# Reading a nanobody interface with a bacterial VOC domain-containing protein

The starting design is a nanobody that rests all three of its CDR loops against a bacterial VOC domain-containing protein.

Target sequence: MSFRIEDLHHVQLLIPPGGERAARDFYSGVLGMTEVIKPPVLAARGGCWFRAGGWEVHLSPVPDFTPARKSHPGVLVSDLDALAATLEAAGHPAEWDPHFPGHRRLYSADAHGNRLEFLEVVRD

Starting nanobody: ELQLVESGGGLVQAGGSLTVSCAASGSISGSRRMGWSRQAPGKERELVAEIYRTGGTEYADTVKGRFTISRDNAKNTLYLQMNSLKPEDTAMYYCAAVAWAGQGGLLEKYWGQGTQVTVSG

This is the structural model for those sequences.
């Protein structure tokens, strides 16, 4: 083949204008992701970027922000029970779902209502 | 900045085996891909083998079936097992990784300094 799809680089999610502080509180403060500095040429657009593992989430402000009702990234985590407890303590309820074979998973939302799925692979 | 240091090169007789290693200064579990390239005197550097973050591997046709790339994320080390060595495998072997730089969104390729493999006979 003349090309190869290699990996996920990032996912973009939208926030309202001025939503960066709440995004930082959630992605860095609650989830423990590392904020990374945007390229200077893009910094004037606002927003904030976070990194964990092999990918990034890029939060971008838009004037008519509305969170998607179903669209969401799925994120692997090492200890889903610990994540759920952390989310609940921060006011982000965990909605458990038992239906994905080979996985445990839950849904939650970030500070702006963007839907998120968190998963752990079941061993044995 | 990720630093890579190769080791394990040396002199080996044709038909023999050798493992070269690449130690990384930091975690390799998030590296997009890692690989080995080689450069013989007077020739261009050529890709030998790659391993992706997801576990997939690719090999140059000239080494398929003889070389095996692997990595140990707990030890932050990449390996190349070379079997059935031929004189034409003689080269400086370089480790490389594609990994995040400090600036957001920036992937960079990092190279080691190389380890010499010489196949005699």
């Amino acid at each position: 083949m003349s090309f190869r799809i290699e990996d996920l680089h990032h996912v973009q999610l939208l926030i309202p204008p001025g939503g960066e502080r709440a995004a930082r509180d959630f992605y860095s403060g609650v989830l423990g992701m590392t904020e990374v500095i945007k390229p200077p040429v893009l910094a004037a657009r606002g927003g904030c970027w976070f990194r964990a593992g092999g990918w990034e989430v890029h939060l971008s402000p838009v004037p008519d922000f509305t969170p998607a009702r179903k669209s969401h990234p799925g994120v692997l985590v090492s200890d889903l029970d610990a994540l759920a407890a952390t989310l609940e303590a921060a006011g982000h309820p965990a909605e458990w779902d038992p239906h994905f074979p080979g996985h445990r998973r839950l849904y939650s939302a970030d500070a702006h209502g963007n839907r998120l799925e968190f998963l752990e692979v079941v061993r044995d | 900045e990720l630093q890579l240091v190769e080791s394990g090169g040396g002199l080996v007789q044709a038909g023999g085996s050798l493992t070269v290693s690449c130690a990384a200064s930091g975690s390799i579990s998030g590296s997009r891909r890692m690989g080995w390239s080689r450069q013989a005197p007077g020739k261009e550097r050529e890709l030998v083998a790659e391993i992706y973050r997801t576990g997939g591997t690719e090999y140059a046709d000239t080494v398929k079936g003889r070389f095996t790339i692997s990595r140990d994320n707990a030890k932050n080390t990449l390996y190349l097992q070379m079997n059935s060595l031929k004189p034409e495998d003689t080269a400086m072997y370089y480790c490389a990784a594609v990994a995040w730089a400090g600036q957001g969104g920036l992937l960079e390729k990092y190279w080691g300094q190389g380890t010499q493999v010489t196949v005699s006979g």

Numbering is sequential along each chain and follows no antibody scheme. In CDR1 and CDR2, binder Arg32 and Arg53 form salt bridges with target Asp7, binder Arg33 pairs with target Glu6, and binder Tyr52 and Glu58 meet target Arg4. In CDR3, Trp100 lies among target His9, Arg51, Gly54, Trp55 and Glu56, and the loop continues past target Ile37 and Pro39.

Every structure and binding effect here is computed, not measured. Each variant is built on and compared with the working design, the best so far.

## Q103E

Q: Binder Gln103 rests on target Pro39, and its backbone hydrogen-bonds to target Arg51. What does glutamate do here?

A: The predicted effect is negative, and the mutation is dropped. No reliable pose emerges, but a charge may be poorly suited to the nonpolar proline ring.

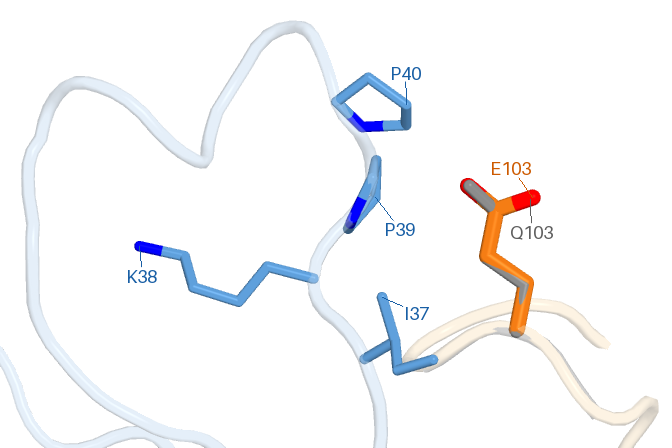
Q103E beside target Ile37 and Pro39, with the old side chain gray, the new one orange and target residues blue. Dashes in these pictures mark polar contacts in a single prediction; the description keeps to bonds found in a majority of the models.

## R32F, G104E and G105R

Q: Binder Arg32 pairs with target Asp7 and hydrogen-bonds to the target backbone at Leu8 and Gly54. The binder's backbone bonds to target Ile37 through Gly104, and to target His9 and Glu56 through Gly105. What if all three change?

A: The calculation strongly disfavors the variant, which is set aside without a trustworthy pose. A lost salt bridge or a crowded CDR3 could be responsible.

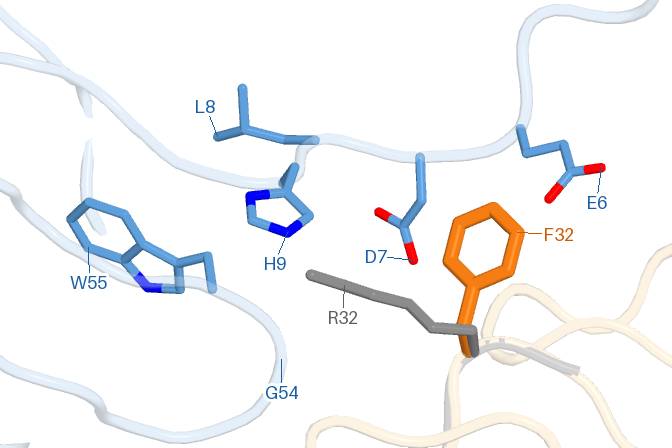
R32F near target Asp7, Leu8 and Gly54, with the variant laid onto the earlier design's pose.

## Q103L

Q: How does leucine fare in place of binder Gln103, next to target Pro39 and Arg51?

A: It is predicted to bind better and enters the working design. Leu103 lies against target Ile37 and binder Leu106 gains contact with target Pro39, although binder Ala101 loses its backbone bond to target Arg51. The two leucines probably help by covering a hydrophobic patch.

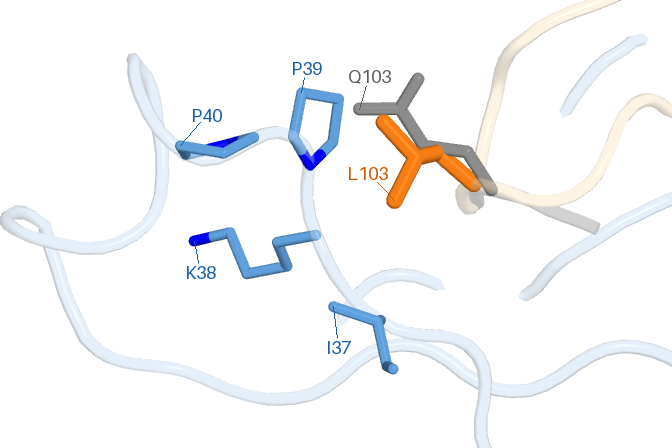
Q103L beside target Ile37 and Pro39.

## E58D, A101G and L103Q

Q: Binder Glu58 pairs with target Arg4, binder Ala101 grazes target Arg51, and binder Leu103 covers target Ile37. What follows from shortening the first two and restoring glutamine at the third?

A: Affinity is expected to fall sharply, so the working design stands. The pose is uncertain. Giving up the leucine plausibly contributes, and an extra glycine may loosen CDR3.

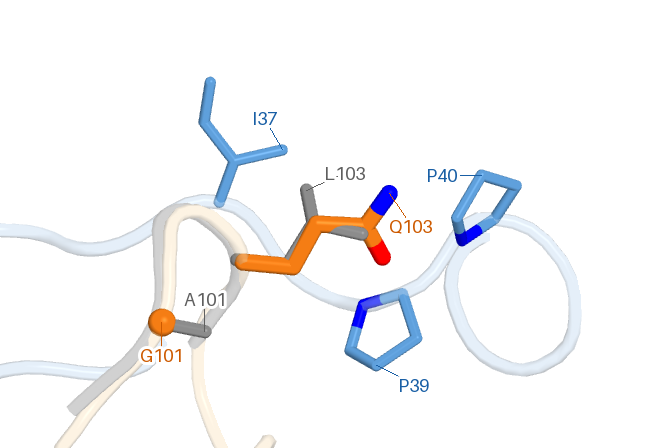
L103Q and A101G, with target Ile37, Pro39 and Pro40.

## L106R

Q: Binder Leu106 leans on target Pro39. What happens with arginine?

A: The mutation is expected to hurt greatly and is discarded. No dependable pose shows why, but a charged group is probably a poor substitute in this nonpolar contact.

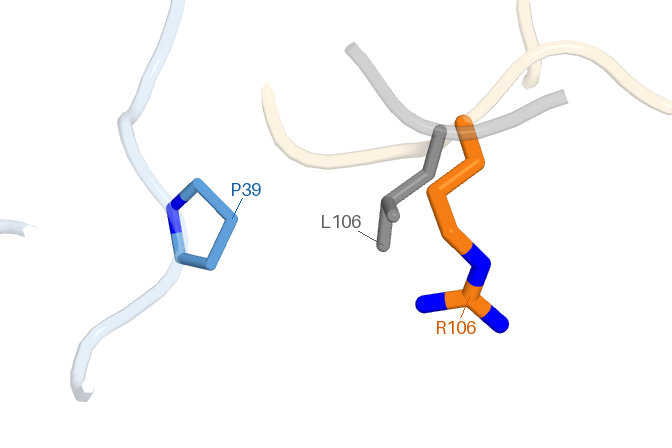
L106R beside target Pro39.

## R32Y

Q: Binder Arg32 lies against target Asp7 and forms a salt bridge with it. How does tyrosine compare?

A: It is predicted to bind worse, so arginine stays. Tyr32 touches target Glu6 and Asp7 and hydrogen-bonds to the former, while binder Tyr52 loses a contact with that glutamate. The neutral ring apparently cannot make up for the missing salt bridge.

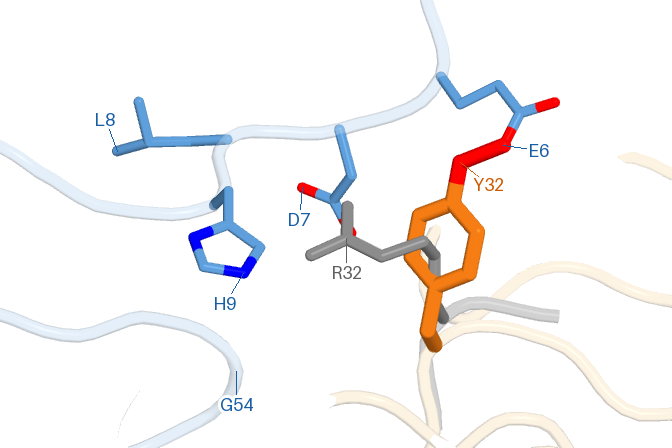
R32Y beside target Glu6 and Asp7.

## R33K

Q: Binder Arg33 forms a salt bridge with target Glu6. Does it matter if lysine supplies the charge?

A: The predicted effect is positive, and Lys33 is carried forward. It keeps the salt bridge and also nestles against target Glu6, suggesting that the slimmer side chain fits more closely.

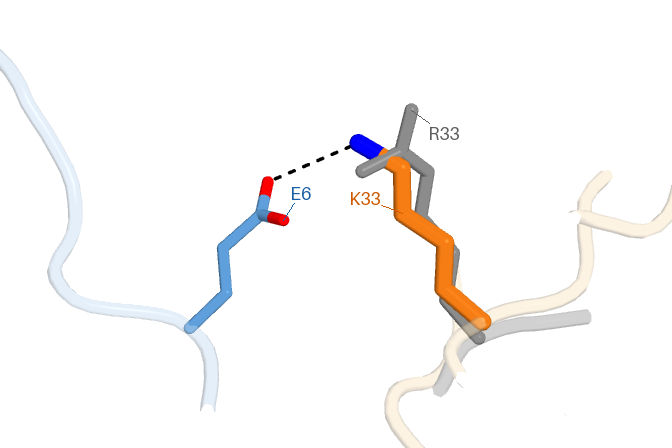
R33K beside target Glu6.

## G56L

Q: Binder Gly56 only brushes target Arg4. What does a leucine side chain do?

A: Predicted binding is about the same, and glycine remains. Leu56 also scarcely reaches target Arg4, so the position seems peripheral. At target Glu6, binder Tyr52 gains a hydrogen bond while binder Lys33 loses its close packing.

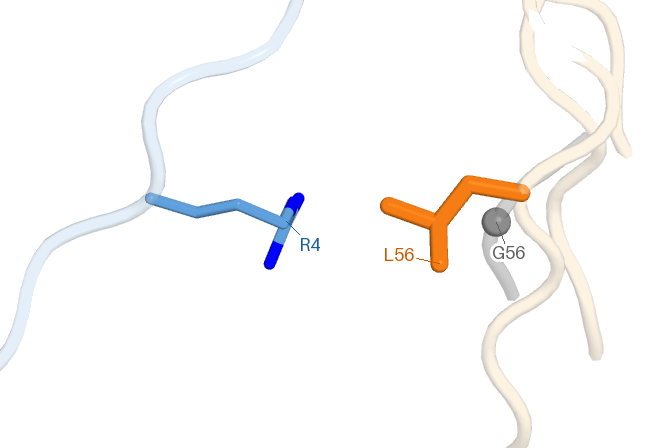
G56L near target Arg4.

## T54K, G104L and L106S

Q: Binder Thr54 skims target Glu6 and Asp7, binder Gly104 bonds backbone to backbone with target Ile37, and binder Leu106 covers target Pro39. How do these three replacements fare together?

A: They are heavily disfavored by the calculation, and none is kept. With no credible pose, the cause is open: bulk at 104 and lost hydrophobic contact at 106 are both candidates.

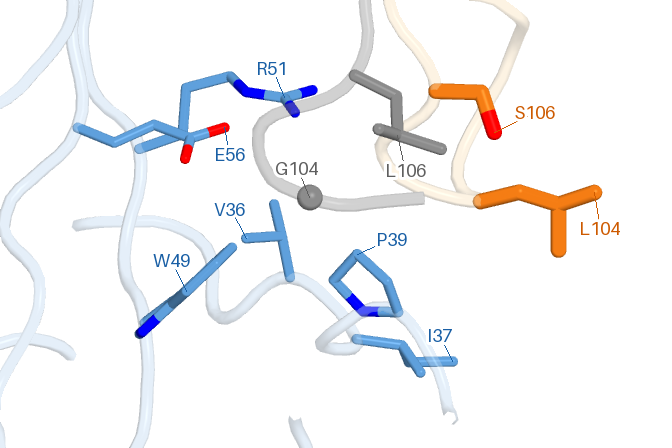
G104L and L106S near target Ile37, Pro39 and Trp49, with the variant laid onto the earlier design's pose.

## T57R

Q: Binder Thr57 makes glancing contact with target Arg4. What is the effect of arginine?

A: Expected affinity is essentially unchanged, and threonine is retained. Arg57 finds no lasting partner on the target and probably faces solvent.

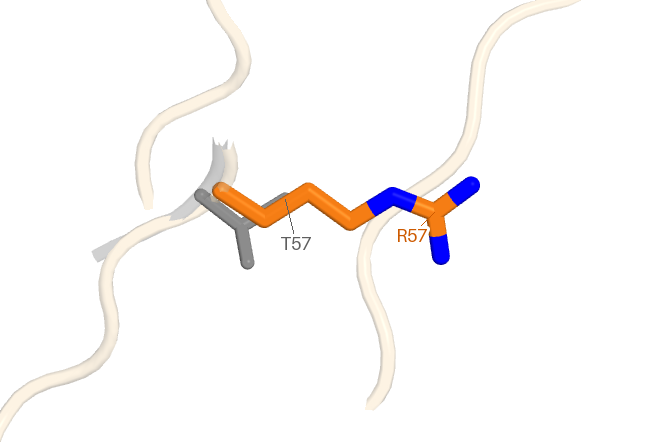
T57R, with no target residue close enough to be drawn.

## R53N, T54S and L107F

Q: Binder Arg53 pairs with target Asp7 and touches target Gly54. Binder Thr54 lightly contacts target Glu6 and Asp7, as binder Leu107 does target His9. What do asparagine, serine and phenylalanine bring?

A: The combination is expected to reduce affinity and is left behind. Phe107 settles against target His9, and binder Ala101 and Leu103 gain backbone bonds to target Arg51. However, binder Asn53 hardly reaches target Asp7, and binder Arg32 leaves target Asp7 and Leu8 to pair with target Glu6. Losing the charge pairing at Asp7 likely outweighs the gains.

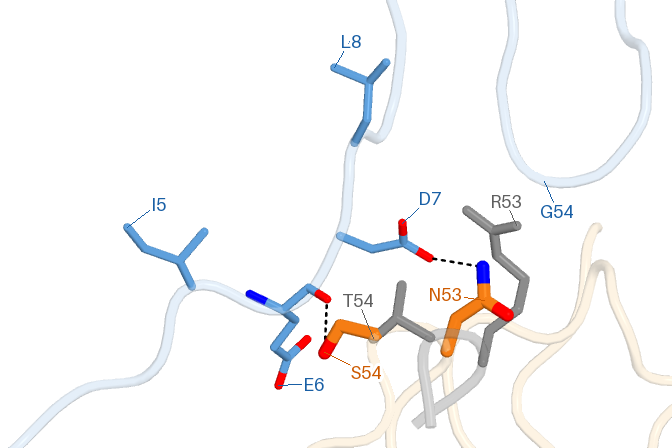
R53N and T54S near target Glu6, Asp7 and Gly54.

## W100H

Q: Binder Trp100 contacts target His9, Arg51, Gly54, Trp55 and Glu56. How does another aromatic residue, histidine, do?

A: The variant is predicted to bind far worse, so tryptophan stays. Its placement is unresolved, but the smaller, more polar ring probably cannot fill the space the indole occupies.

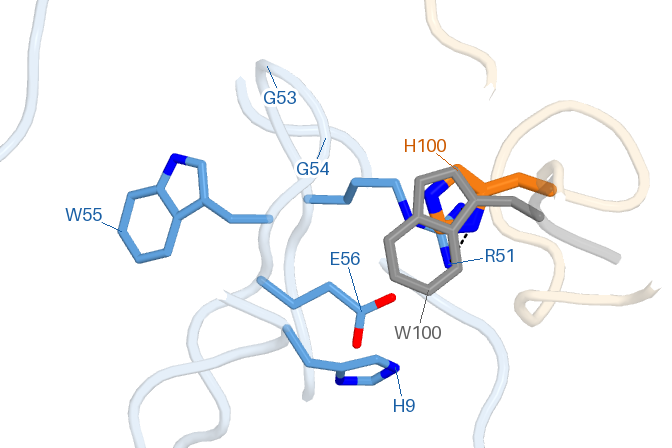
W100H among target His9, Arg51, Trp55 and Glu56.

## L103N

Q: Binder Leu103 now spans target Ile37 and Pro39. What does the similarly sized asparagine do?

A: The predicted effect is strongly negative, and leucine is kept. No firm pose results. Since leucine also outranks glutamine, which outranks glutamate, nonpolar character seems to be what counts here.

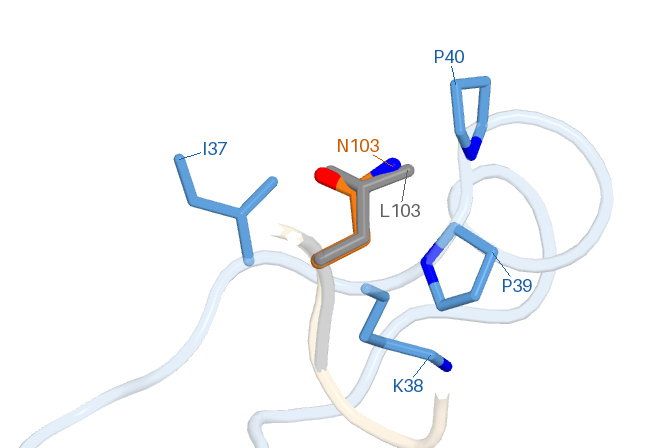
L103N beside target Ile37 and Pro39.

## G30S, R32K and E58D

Q: Binder Gly30 has no stable target contact, binder Arg32 engages target Asp7, Leu8 and Gly54, and binder Glu58 now only grazes target Arg4. What comes of changing all three?

A: The calculation favors this variant, which becomes the working design. Ser30 meets target Gly53, Lys32 preserves the arginine's contacts, and Asp58 forms a salt bridge with target Arg4. Binder Thr54 also gains contact with target Asp7 and a hydrogen bond to the backbone of target Glu6. A closer fit along this charged loop is plausible, but no single mutation can be credited.

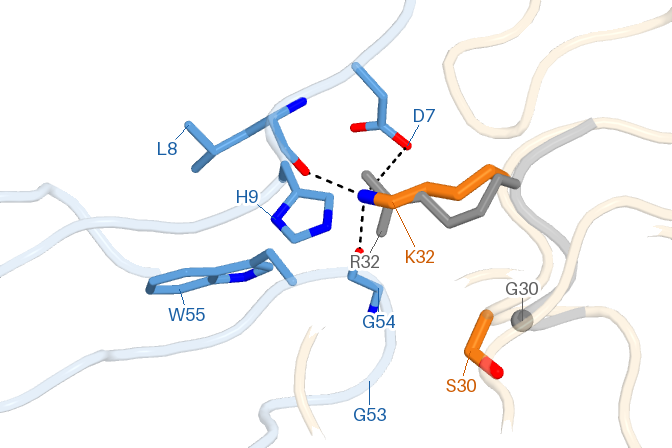
R32K and G30S near target Asp7, Gly53 and Gly54.

## S30N

Q: Binder Ser30 sits against target Gly53. How does asparagine compare?

A: The predicted effect is neutral, and serine remains. Asn30 additionally touches target Gly54 and hydrogen-bonds to its backbone. These extra contacts do not explain the tie, though an exposed hydrogen bond may merely replace one to water.

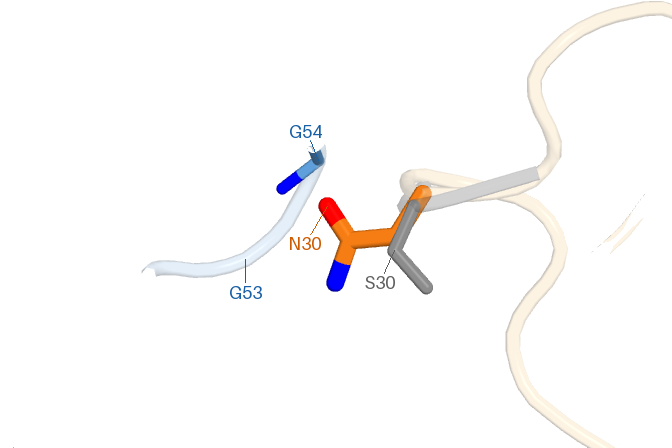
S30N beside target Gly53 and Gly54.

## S30L, R53Y and G104R

Q: Binder Ser30 touches target Gly53, binder Arg53 pairs with target Asp7, and binder Gly104 bonds to the backbone of target Ile37. What happens with leucine, tyrosine and arginine?

A: Much worse binding is predicted, and the working design is unchanged. No convincing pose is found. The missing salt bridge and a large side chain at 104 could each contribute.

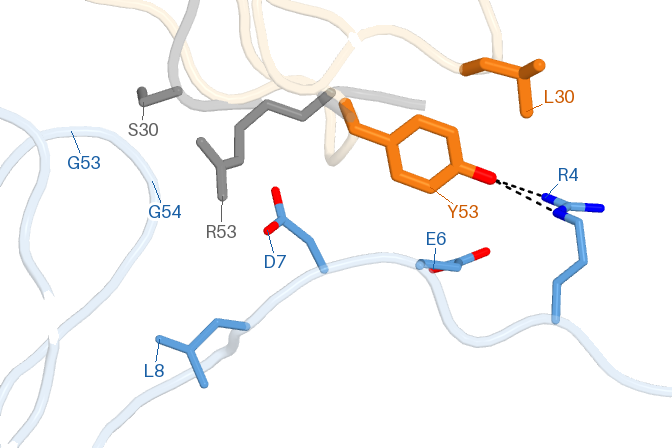
R53Y and S30L near target Asp7, Gly53 and Gly54.

## G104F

Q: Binder Gly104 shares a backbone hydrogen bond with target Ile37. What if it alone changes, to phenylalanine?

A: This is expected to reduce affinity greatly and is not adopted. Phe104 lies against target Ile37, but its backbone now bonds to target Arg51, and binder Leu103 and Gly105 take over the bonding to Ile37. Binder Leu103 loses its packing there, and binder Trp100 loses its hold on target Gly53 and Trp55. The side chain appears to force CDR3 to shift.

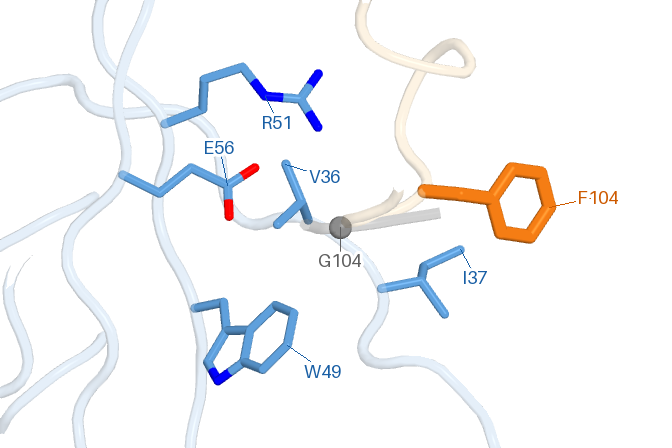
G104F near target Ile37, Trp49 and Arg51.

## G104S

Q: How does the much smaller serine fare in place of binder Gly104, the backbone partner of target Ile37?

A: The calculation strongly disfavors it too, and glycine stays. The backbone bonds rearrange in the same way, and binder Trp100 loses contacts with target Gly53, Gly54 and Trp55. Because even a small side chain does this, the loop probably needs the close approach or backbone angles that glycine allows.

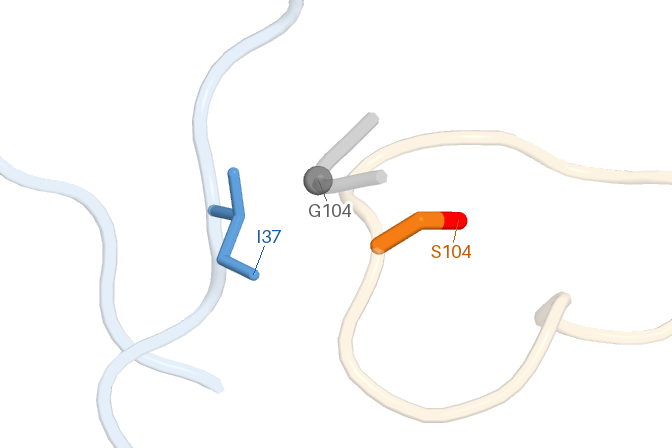
G104S beside target Ile37, with the old binder laid onto the new pose.

## The final design

The best design overall carries G30S, R32K, R33K, E58D and Q103L. It is predicted to bind far better than the start, with moderate confidence in the modelled interface.

Final nanobody: ELQLVESGGGLVQAGGSLTVSCAASGSISSSKKMGWSRQAPGKERELVAEIYRTGGTDYADTVKGRFTISRDNAKNTLYLQMNSLKPEDTAMYYCAAVAWAGLGGLLEKYWGQGTQVTVSG

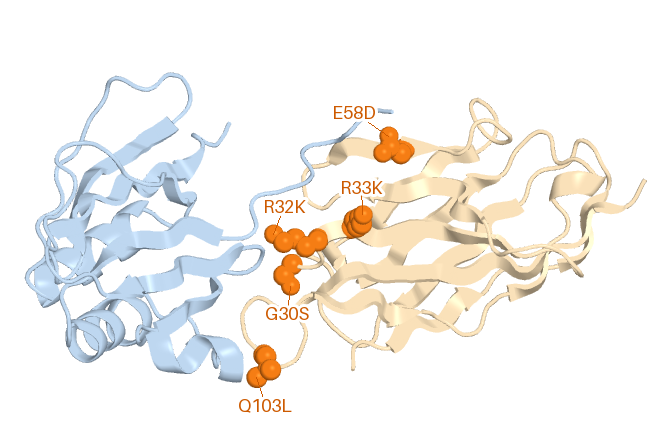
The whole final complex, with the target pale blue, the binder pale orange and side chains that differ from the start as orange spheres.

## What this target wants from a binder

The predictions favor complementary charges along the target's N-terminal loop: binder Lys32 and Arg53 for target Asp7, binder Lys33 for target Glu6, and an acidic residue at binder position 58 for target Arg4. In CDR3, they favor the broad ring of Trp100, leucines at 103 and 106 over target Ile37 and Pro39, and glycine at 104. Binder Gly105 also supplies backbone bonds, though it is never varied alone.

The calculations are indifferent to the mutations tried at binder positions 56 and 57, and to serine versus asparagine at 30. They argue against removing the positive charges around target Asp7, shrinking binder Trp100, placing polar or charged residues at binder positions 103 and 106, or adding a side chain at 104.